A helical minibinder against an SCP2 domain

The starting design was a 68-residue minibinder that laid its second and third helices against an SCP2 sterol-binding domain-containing protein from a Deltaproteobacteria bacterium. Every structure and binding change described here came from computation, with nothing measured at the bench.

Target: MVTTFQPTTASAAVEGLPQVFDPAAAAGVEAVILFDLSGREPGQWTVVLHDGTCRVMHGRTMEPTVTLVMDSDVWLAIARGEKSGRDAFMNGEYQVNGDLMFMMRFGKIFPVS

Starting binder: QRFDLEAFLRGNNRSPREYEEGLAFLKREYREAEEEGDDEEMEEVWRQFLILRAEYKKNRRRDLKENQ

Predicted structure:
Amino acid sequence: MVTTFQPTTASAAVEGLPQVFDPAAAAGVEAVILFDLSGREPGQWTVVLHDGTCRVMHGRTMEPTVTLVMDSDVWLAIARGEKSGRDAFMNGEYQVNGDLMFMMRFGKIFPVS
Amino acid sequence: QRFDLEAFLRGNNRSPREYEEGLAFLKREYREAEEEGDDEEMEEVWRQFLILRAEYKKNRRRDLKENQ
Repeated sequence: MVTTFQPTTASAAVEGLPQVFDPAAAAGVEAVILFDLSGREPGQWTVVLHDGTCRVMHGRTMEPTVTLVMDSDVWLAIARGEKSGRDAFMNGEYQVNGDLMFMMRFGKIFPVS
Repeated sequence: QRFDLEAFLRGNNRSPREYEEGLAFLKREYREAEEEGDDEEMEEVWRQFLILRAEYKKNRRRDLKENQ
């Protein structure tokens, strides 16, 4: 499926995750993802994966199972497909706290590139 | 040539430098698998990278506690 997911802000990139969410790739996945963004667009968002659905809330609204600590420009570049999320992680450009193995599934659940 | 994660984790040589060298090796392996289009190897190397990064982070926290 071709999508026109072209966020121009880091907040839009997080809030638009349901547009690219793949329920088949999320089968059996229960997660509370905290996006803890810094830099030009600091803020927190809570993304809940539950029963094949994806919901996004502003702020830290639940206890996260996994936290992504990231500069907002890095996040925006990843969301726009301009930077590989795995490359960014391997180069030390962001941190993951909590259930690190969730990152095996992240890019499949949210295919942006 | 493949990094042996289980052998590394069993060994006594888990200094920060050795973790960083292992992570650098895995990053090169990932790039080579990507260039070859070897999706299965890419997934396995990614899994190993995540595990090694988590062990590095865990050991750093343990060391800090023991120094208090």

Residues numbered above 68 belong to the target throughout. From helix 3, the binder's W46, R47, F49, L50, I51 and R53 covered a hydrophobic patch formed by the target's F89, M90, L100, M101, M103 and M104. At the edges, E43 made salt bridges with R86 and K108, and K57 hydrogen-bonded to V96 and N97. From helix 2, K27 and Y30 leaned on M90 and hydrogen-bonded to N91 and R86 respectively, while E34 sat near the like-charged D87.

The first mutant, R31→N + L50→V, was predicted to bind more weakly than the start. In helix 3, the shorter valine kept F89 and L100 but no longer reached M101, M103 or M104. N31 gained a hydrogen bond to R86, yet the binder shifted and E43 lost its salt bridges. The smaller side chain may have underfilled the patch.

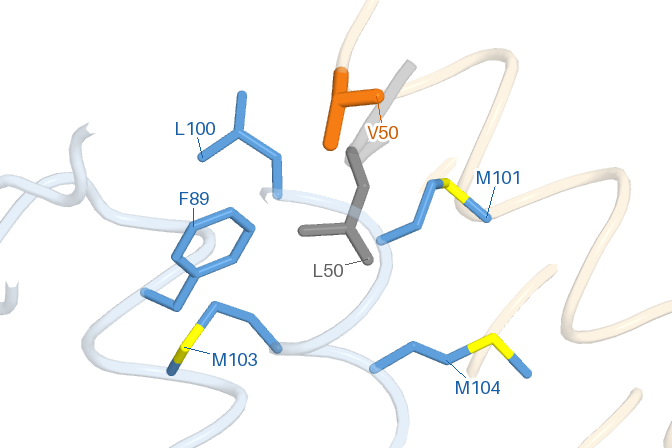
L50→V beside F89, L100, M101, M103 and M104, with the old side chain gray, the new one orange and target residues blue. Throughout, dashed lines are the polar contacts of just the one model drawn; the description keeps to bonds found in a majority of the models.

Y30→F + E43→R was also expected to reduce affinity. F30 lacked the hydroxyl that had bonded to R86, and R43 lay against M104 instead of pairing with R86 and K108. The binder moved, plausibly because a positive charge suited those basic neighbors poorly.

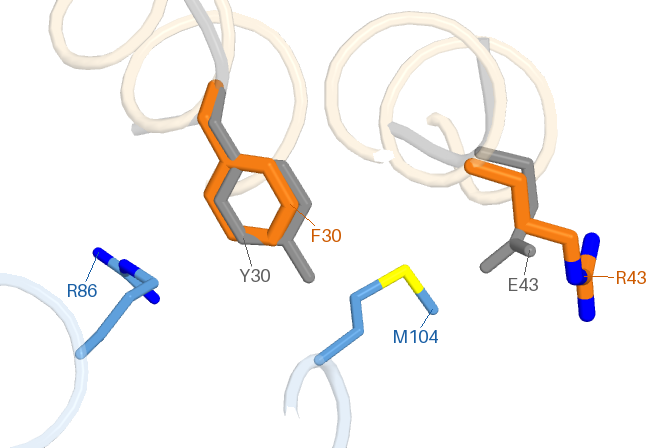
Y30→F + E43→R near R86 and M104, with the old binder laid onto the new pose.

With E41→D + D63→R, predicted binding was stronger, and this mutant became the incumbent. Neither helix 3 position touched the target consistently before or after, so the contacts offered no explanation.

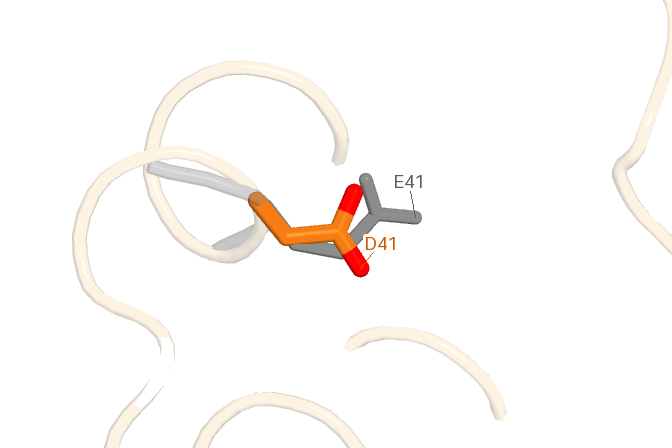
E41→D, with no target residue close enough to draw.

F49→Y + K57→T left predicted affinity about level and was not kept. Tyrosine preserved the aromatic contact with F89 and M90, while threonine gave up the hydrogen bond to N97. That bond seemed dispensable, at least in this pairing.

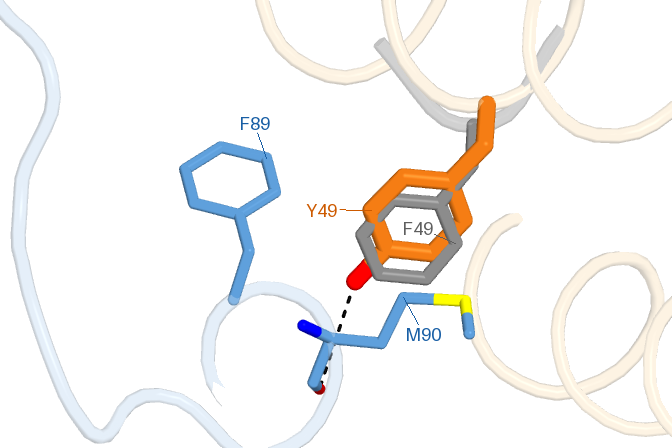
F49→Y beside F89 and M90.

W46→Y + F49→V made predicted binding far weaker. The model could no longer place the binder reliably. W46 had spanned R86, F89, M90 and M104 and hydrogen-bonded to the M103 backbone, so shrinking it together with F49 probably removed too much of the central packing.

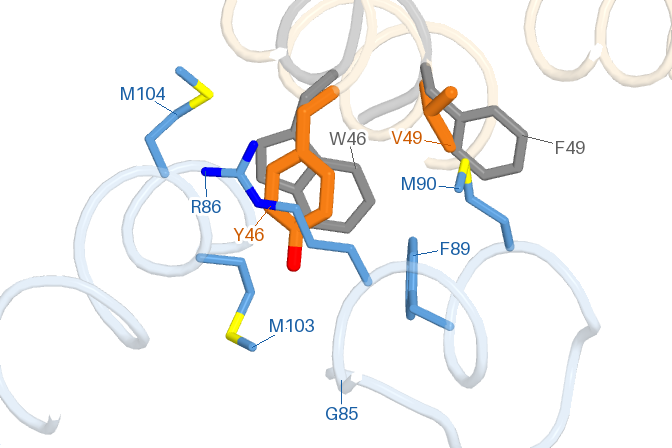
W46→Y + F49→V laid onto the earlier pose, near G85, R86, F89, M90, M103 and M104.

A large drop in expected affinity also followed Y30→V + F49→E. No dependable pose emerged. Both rings that had rested on M90 were gone, and a carboxylate was likely a poor partner for the nonpolar F89 and M90.

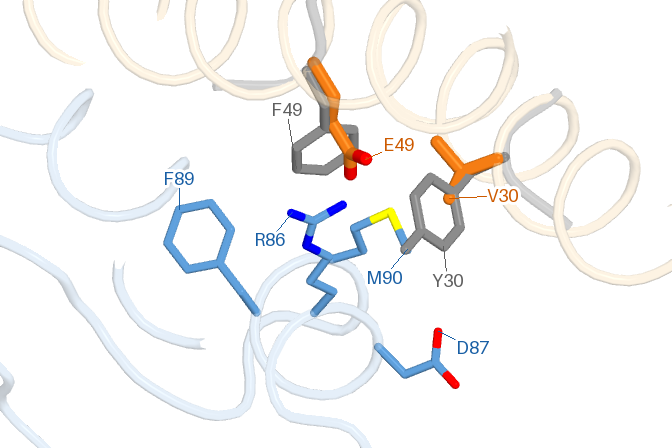
Y30→V + F49→E laid onto the earlier pose, near R86, D87, F89 and M90.

R47→G + F49→M was expected to reduce affinity sharply. Glycine only grazed M104, where the arginine had lain, and it tends to destabilize helices. M49 kept M90 but lost F89, while W46 slipped off M90. Either edit could have loosened the interface.

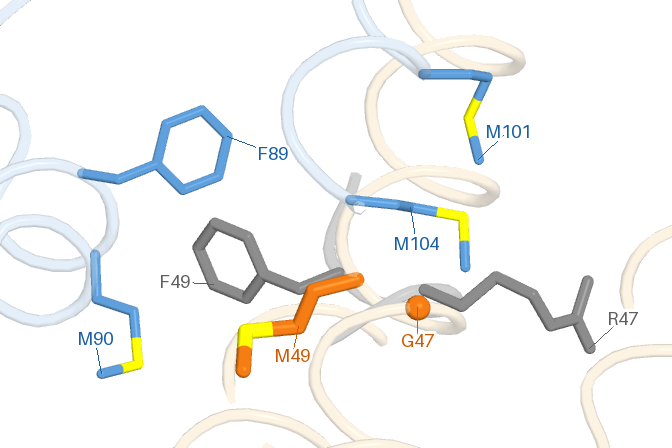
R47→G + F49→M with F89, M90, M101 and M104.

For R47→W + K57→M, predicted binding was much weaker. The tryptophan met M101 rather than M104, and M57 lost the bond to N97. Since an earlier mutant had tolerated losing that bond, suspicion fell on position 47, although it was not tested alone.

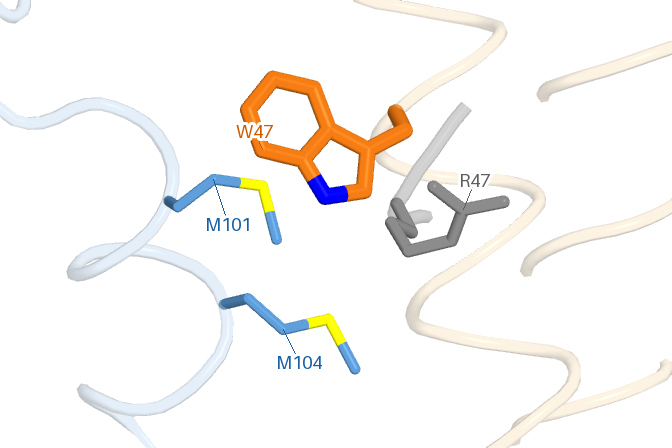
R47→W beside M101 and M104.

W46→A + R47→W likewise cut expected affinity steeply. Alanine retained R86 and M90 but lost F89, M104 and the bond to the M103 backbone. K27 also let go of M90 and N91. W47 did touch M104 this time, but a neighboring tryptophan apparently could not stand in for the original.

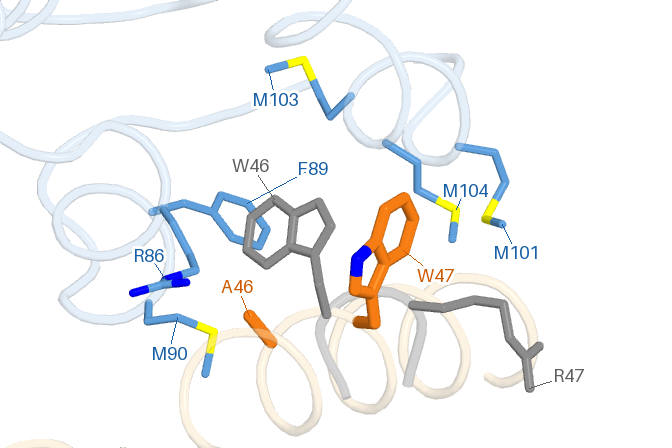
W46→A + R47→W among R86, F89, M90, M101, M103 and M104.

R17→Q + R53→K was expected to enhance affinity, and it became the new incumbent, retaining D41 and R63. Position 17, in helix 2, had no lasting target contact either way. K53 kept F89 and took over the L100 contact from L50. Lysine's slim carbon chain may have fitted this edge better, though the gain could not be assigned to one edit.

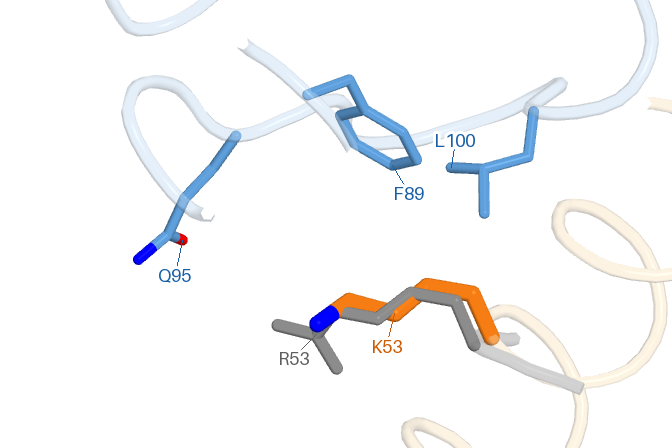
R53→K near F89, Q95 and L100.

Against this incumbent, Y30→F + L50→V gave far weaker predicted binding. F30 held the same partners as the tyrosine, R86 and M90. V50 again abandoned M101, M103 and M104, and E43 again lost its salt bridges. The repeated pattern suggested that leucine's reach mattered.

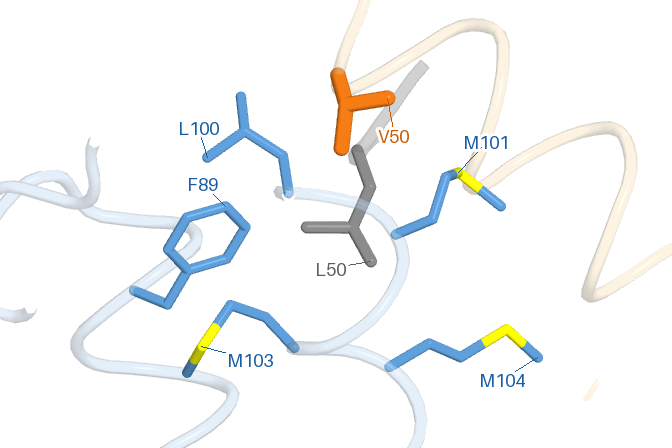
L50→V with F89, L100, M101, M103 and M104.

Expected affinity fell heavily with Y30→E + L50→F. The binder's placement became uncertain. Glutamate replaced a ring that had covered R86 and M90, and phenylalanine may have crowded the space leucine filled, but their effects could not be separated.

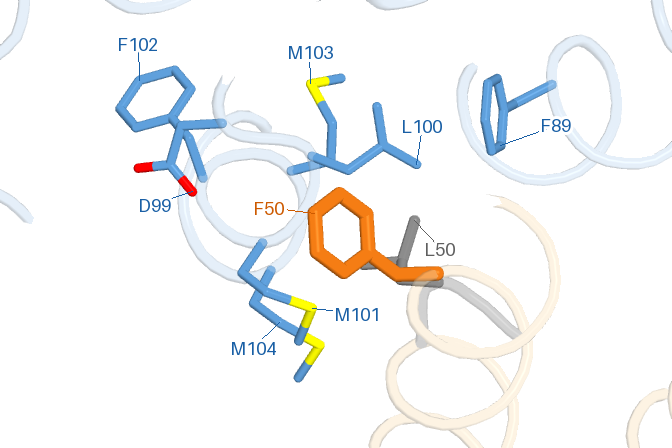
L50→F laid onto the earlier pose, near F89, D99, L100, M101, F102, M103 and M104.

K27→F + E43→Q was predicted to weaken binding greatly. F27 lay against D87 and M90 but could not hydrogen-bond to N91, and neutral Q43 exchanged the salt bridges for contact with M104. Extra packing by W46 and L50 seemingly did not repay those polar losses.

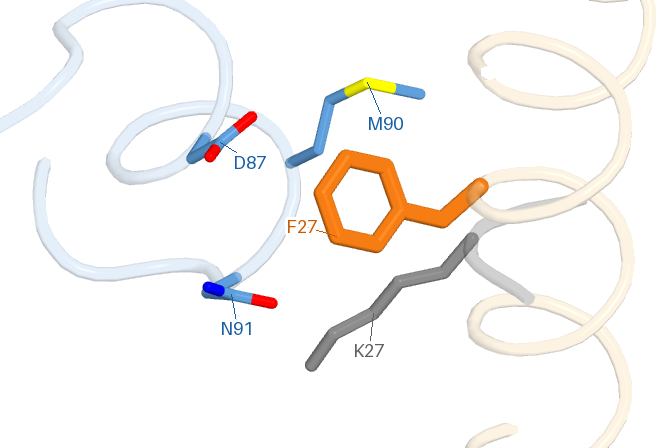
K27→F beside D87, M90 and N91.

E20→I + L26→V also brought a large loss in predicted affinity. Neither helix 2 position had a stable hold on the target, before or after. Still, the binder shifted and E43 parted from R86 and K108. These β-branched residues, which suit helices poorly, may have disturbed the binder's own structure.

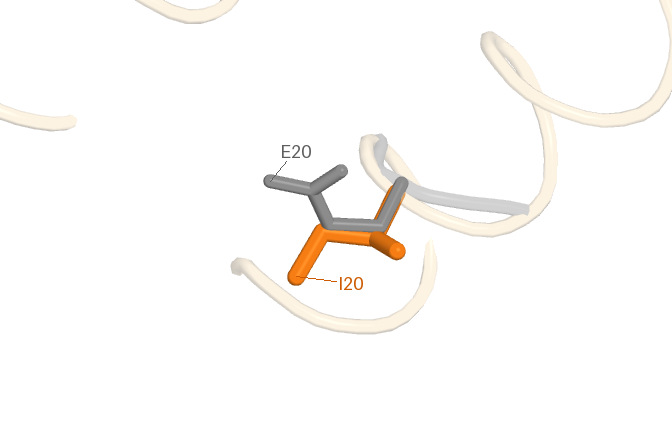
E20→I with the old binder laid onto the new pose, and no target residue near enough to draw.

With K27→A + A54→E, binding was predicted to be much weaker. A27 kept M90 but lost N91. In helix 3, A54 had just brushed L100, whereas the glutamate found no regular partner and perhaps suited that nonpolar neighborhood badly. The binder moved, and E34 replaced E43 as the partner of R86.

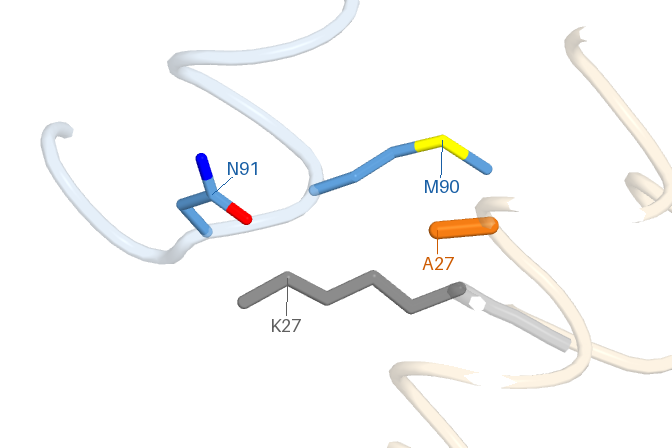
K27→A beside M90 and N91.

R47→L + F49→L was expected to lower affinity substantially. L47 preserved the contact with M104, but L49 lost F89 and W46 came off M90, just as in the methionine mutant. Hydrophobicity alone appeared insufficient at 49, though both mutants also changed R47.

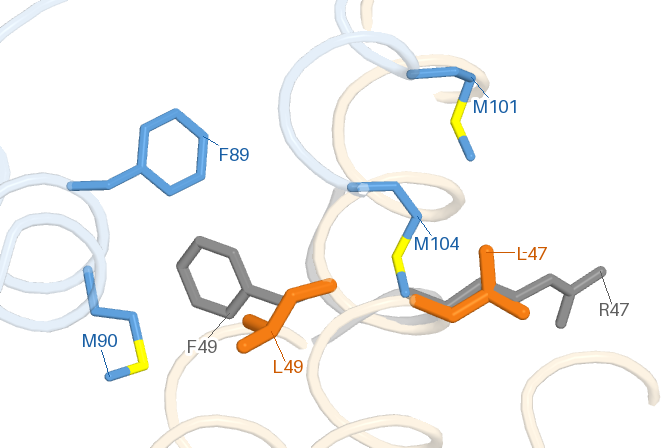
R47→L + F49→L with F89, M90, M101 and M104.

Predicted binding was far weaker for K27→Y + E43→K. The model settled on no trustworthy arrangement. The lysine that had bonded to N91 was gone, and K43 put a positive charge where R86 and K108 would probably repel it.

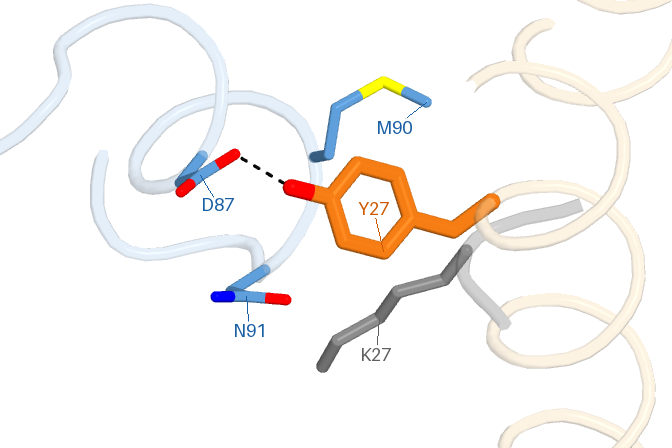
K27→Y laid onto the earlier pose, near D87, M90 and N91.

R47→Y + L50→F was expected to reduce affinity markedly. Y47 touched M101 as well as M104, and F50 picked up V96 and L100 while losing M101. However, W46 lost its bond to the M103 backbone, E43 lost K108, and K53 lost L100. The bulkier rings may have gained contacts at their neighbors' expense.

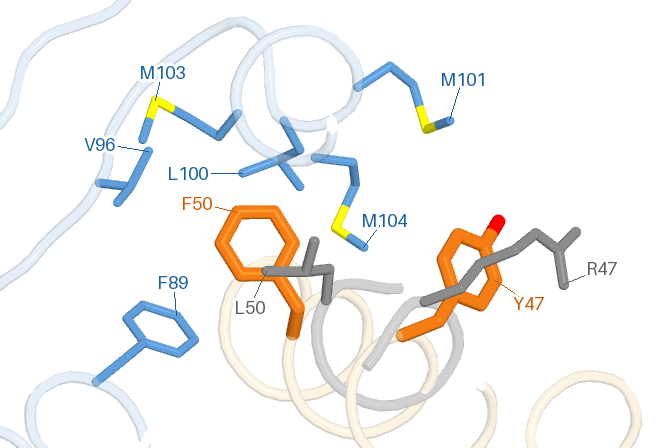
R47→Y + L50→F among F89, V96, L100, M101, M103 and M104.

The best design overall was therefore the incumbent carrying R17→Q + E41→D + R53→K + D63→R. It had a confidently modelled interface and stronger predicted binding than the start, although only K53 among its new residues steadily touched the target.

Final binder: QRFDLEAFLRGNNRSPQEYEEGLAFLKREYREAEEEGDDEDMEEVWRQFLILKAEYKKNRRRRLKENQ

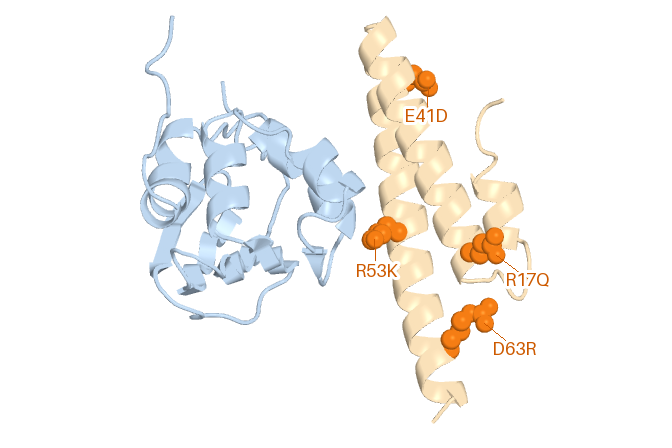
The whole final complex, with the target pale blue, the binder pale orange and side chains that differ from the start as orange spheres.

Because edits always came in pairs, the lessons for single positions remained inferences. The predictions favored a close-fitting hydrophobic center on the binder: tryptophan at 46 across the patch and bonded to the M103 backbone, phenylalanine or tyrosine at 49 against F89 and M90, and leucine at 50 reaching M101, M103 and M104. Around it they favored an acid at 43 for R86 and K108, lysine at 27 for N91, tyrosine at 30 over R86 and M90, arginine at 47 along M104, and lysine at 53 beside F89 and L100. Position 57 looked more forgiving.

The predictions argued against shrinking the central aromatics, making 50 smaller or larger, replacing R47, neutralizing or reversing the charge at 43, and putting acids against the hydrophobic patch. They also cautioned against β-branched replacements in helix 2, even away from the target.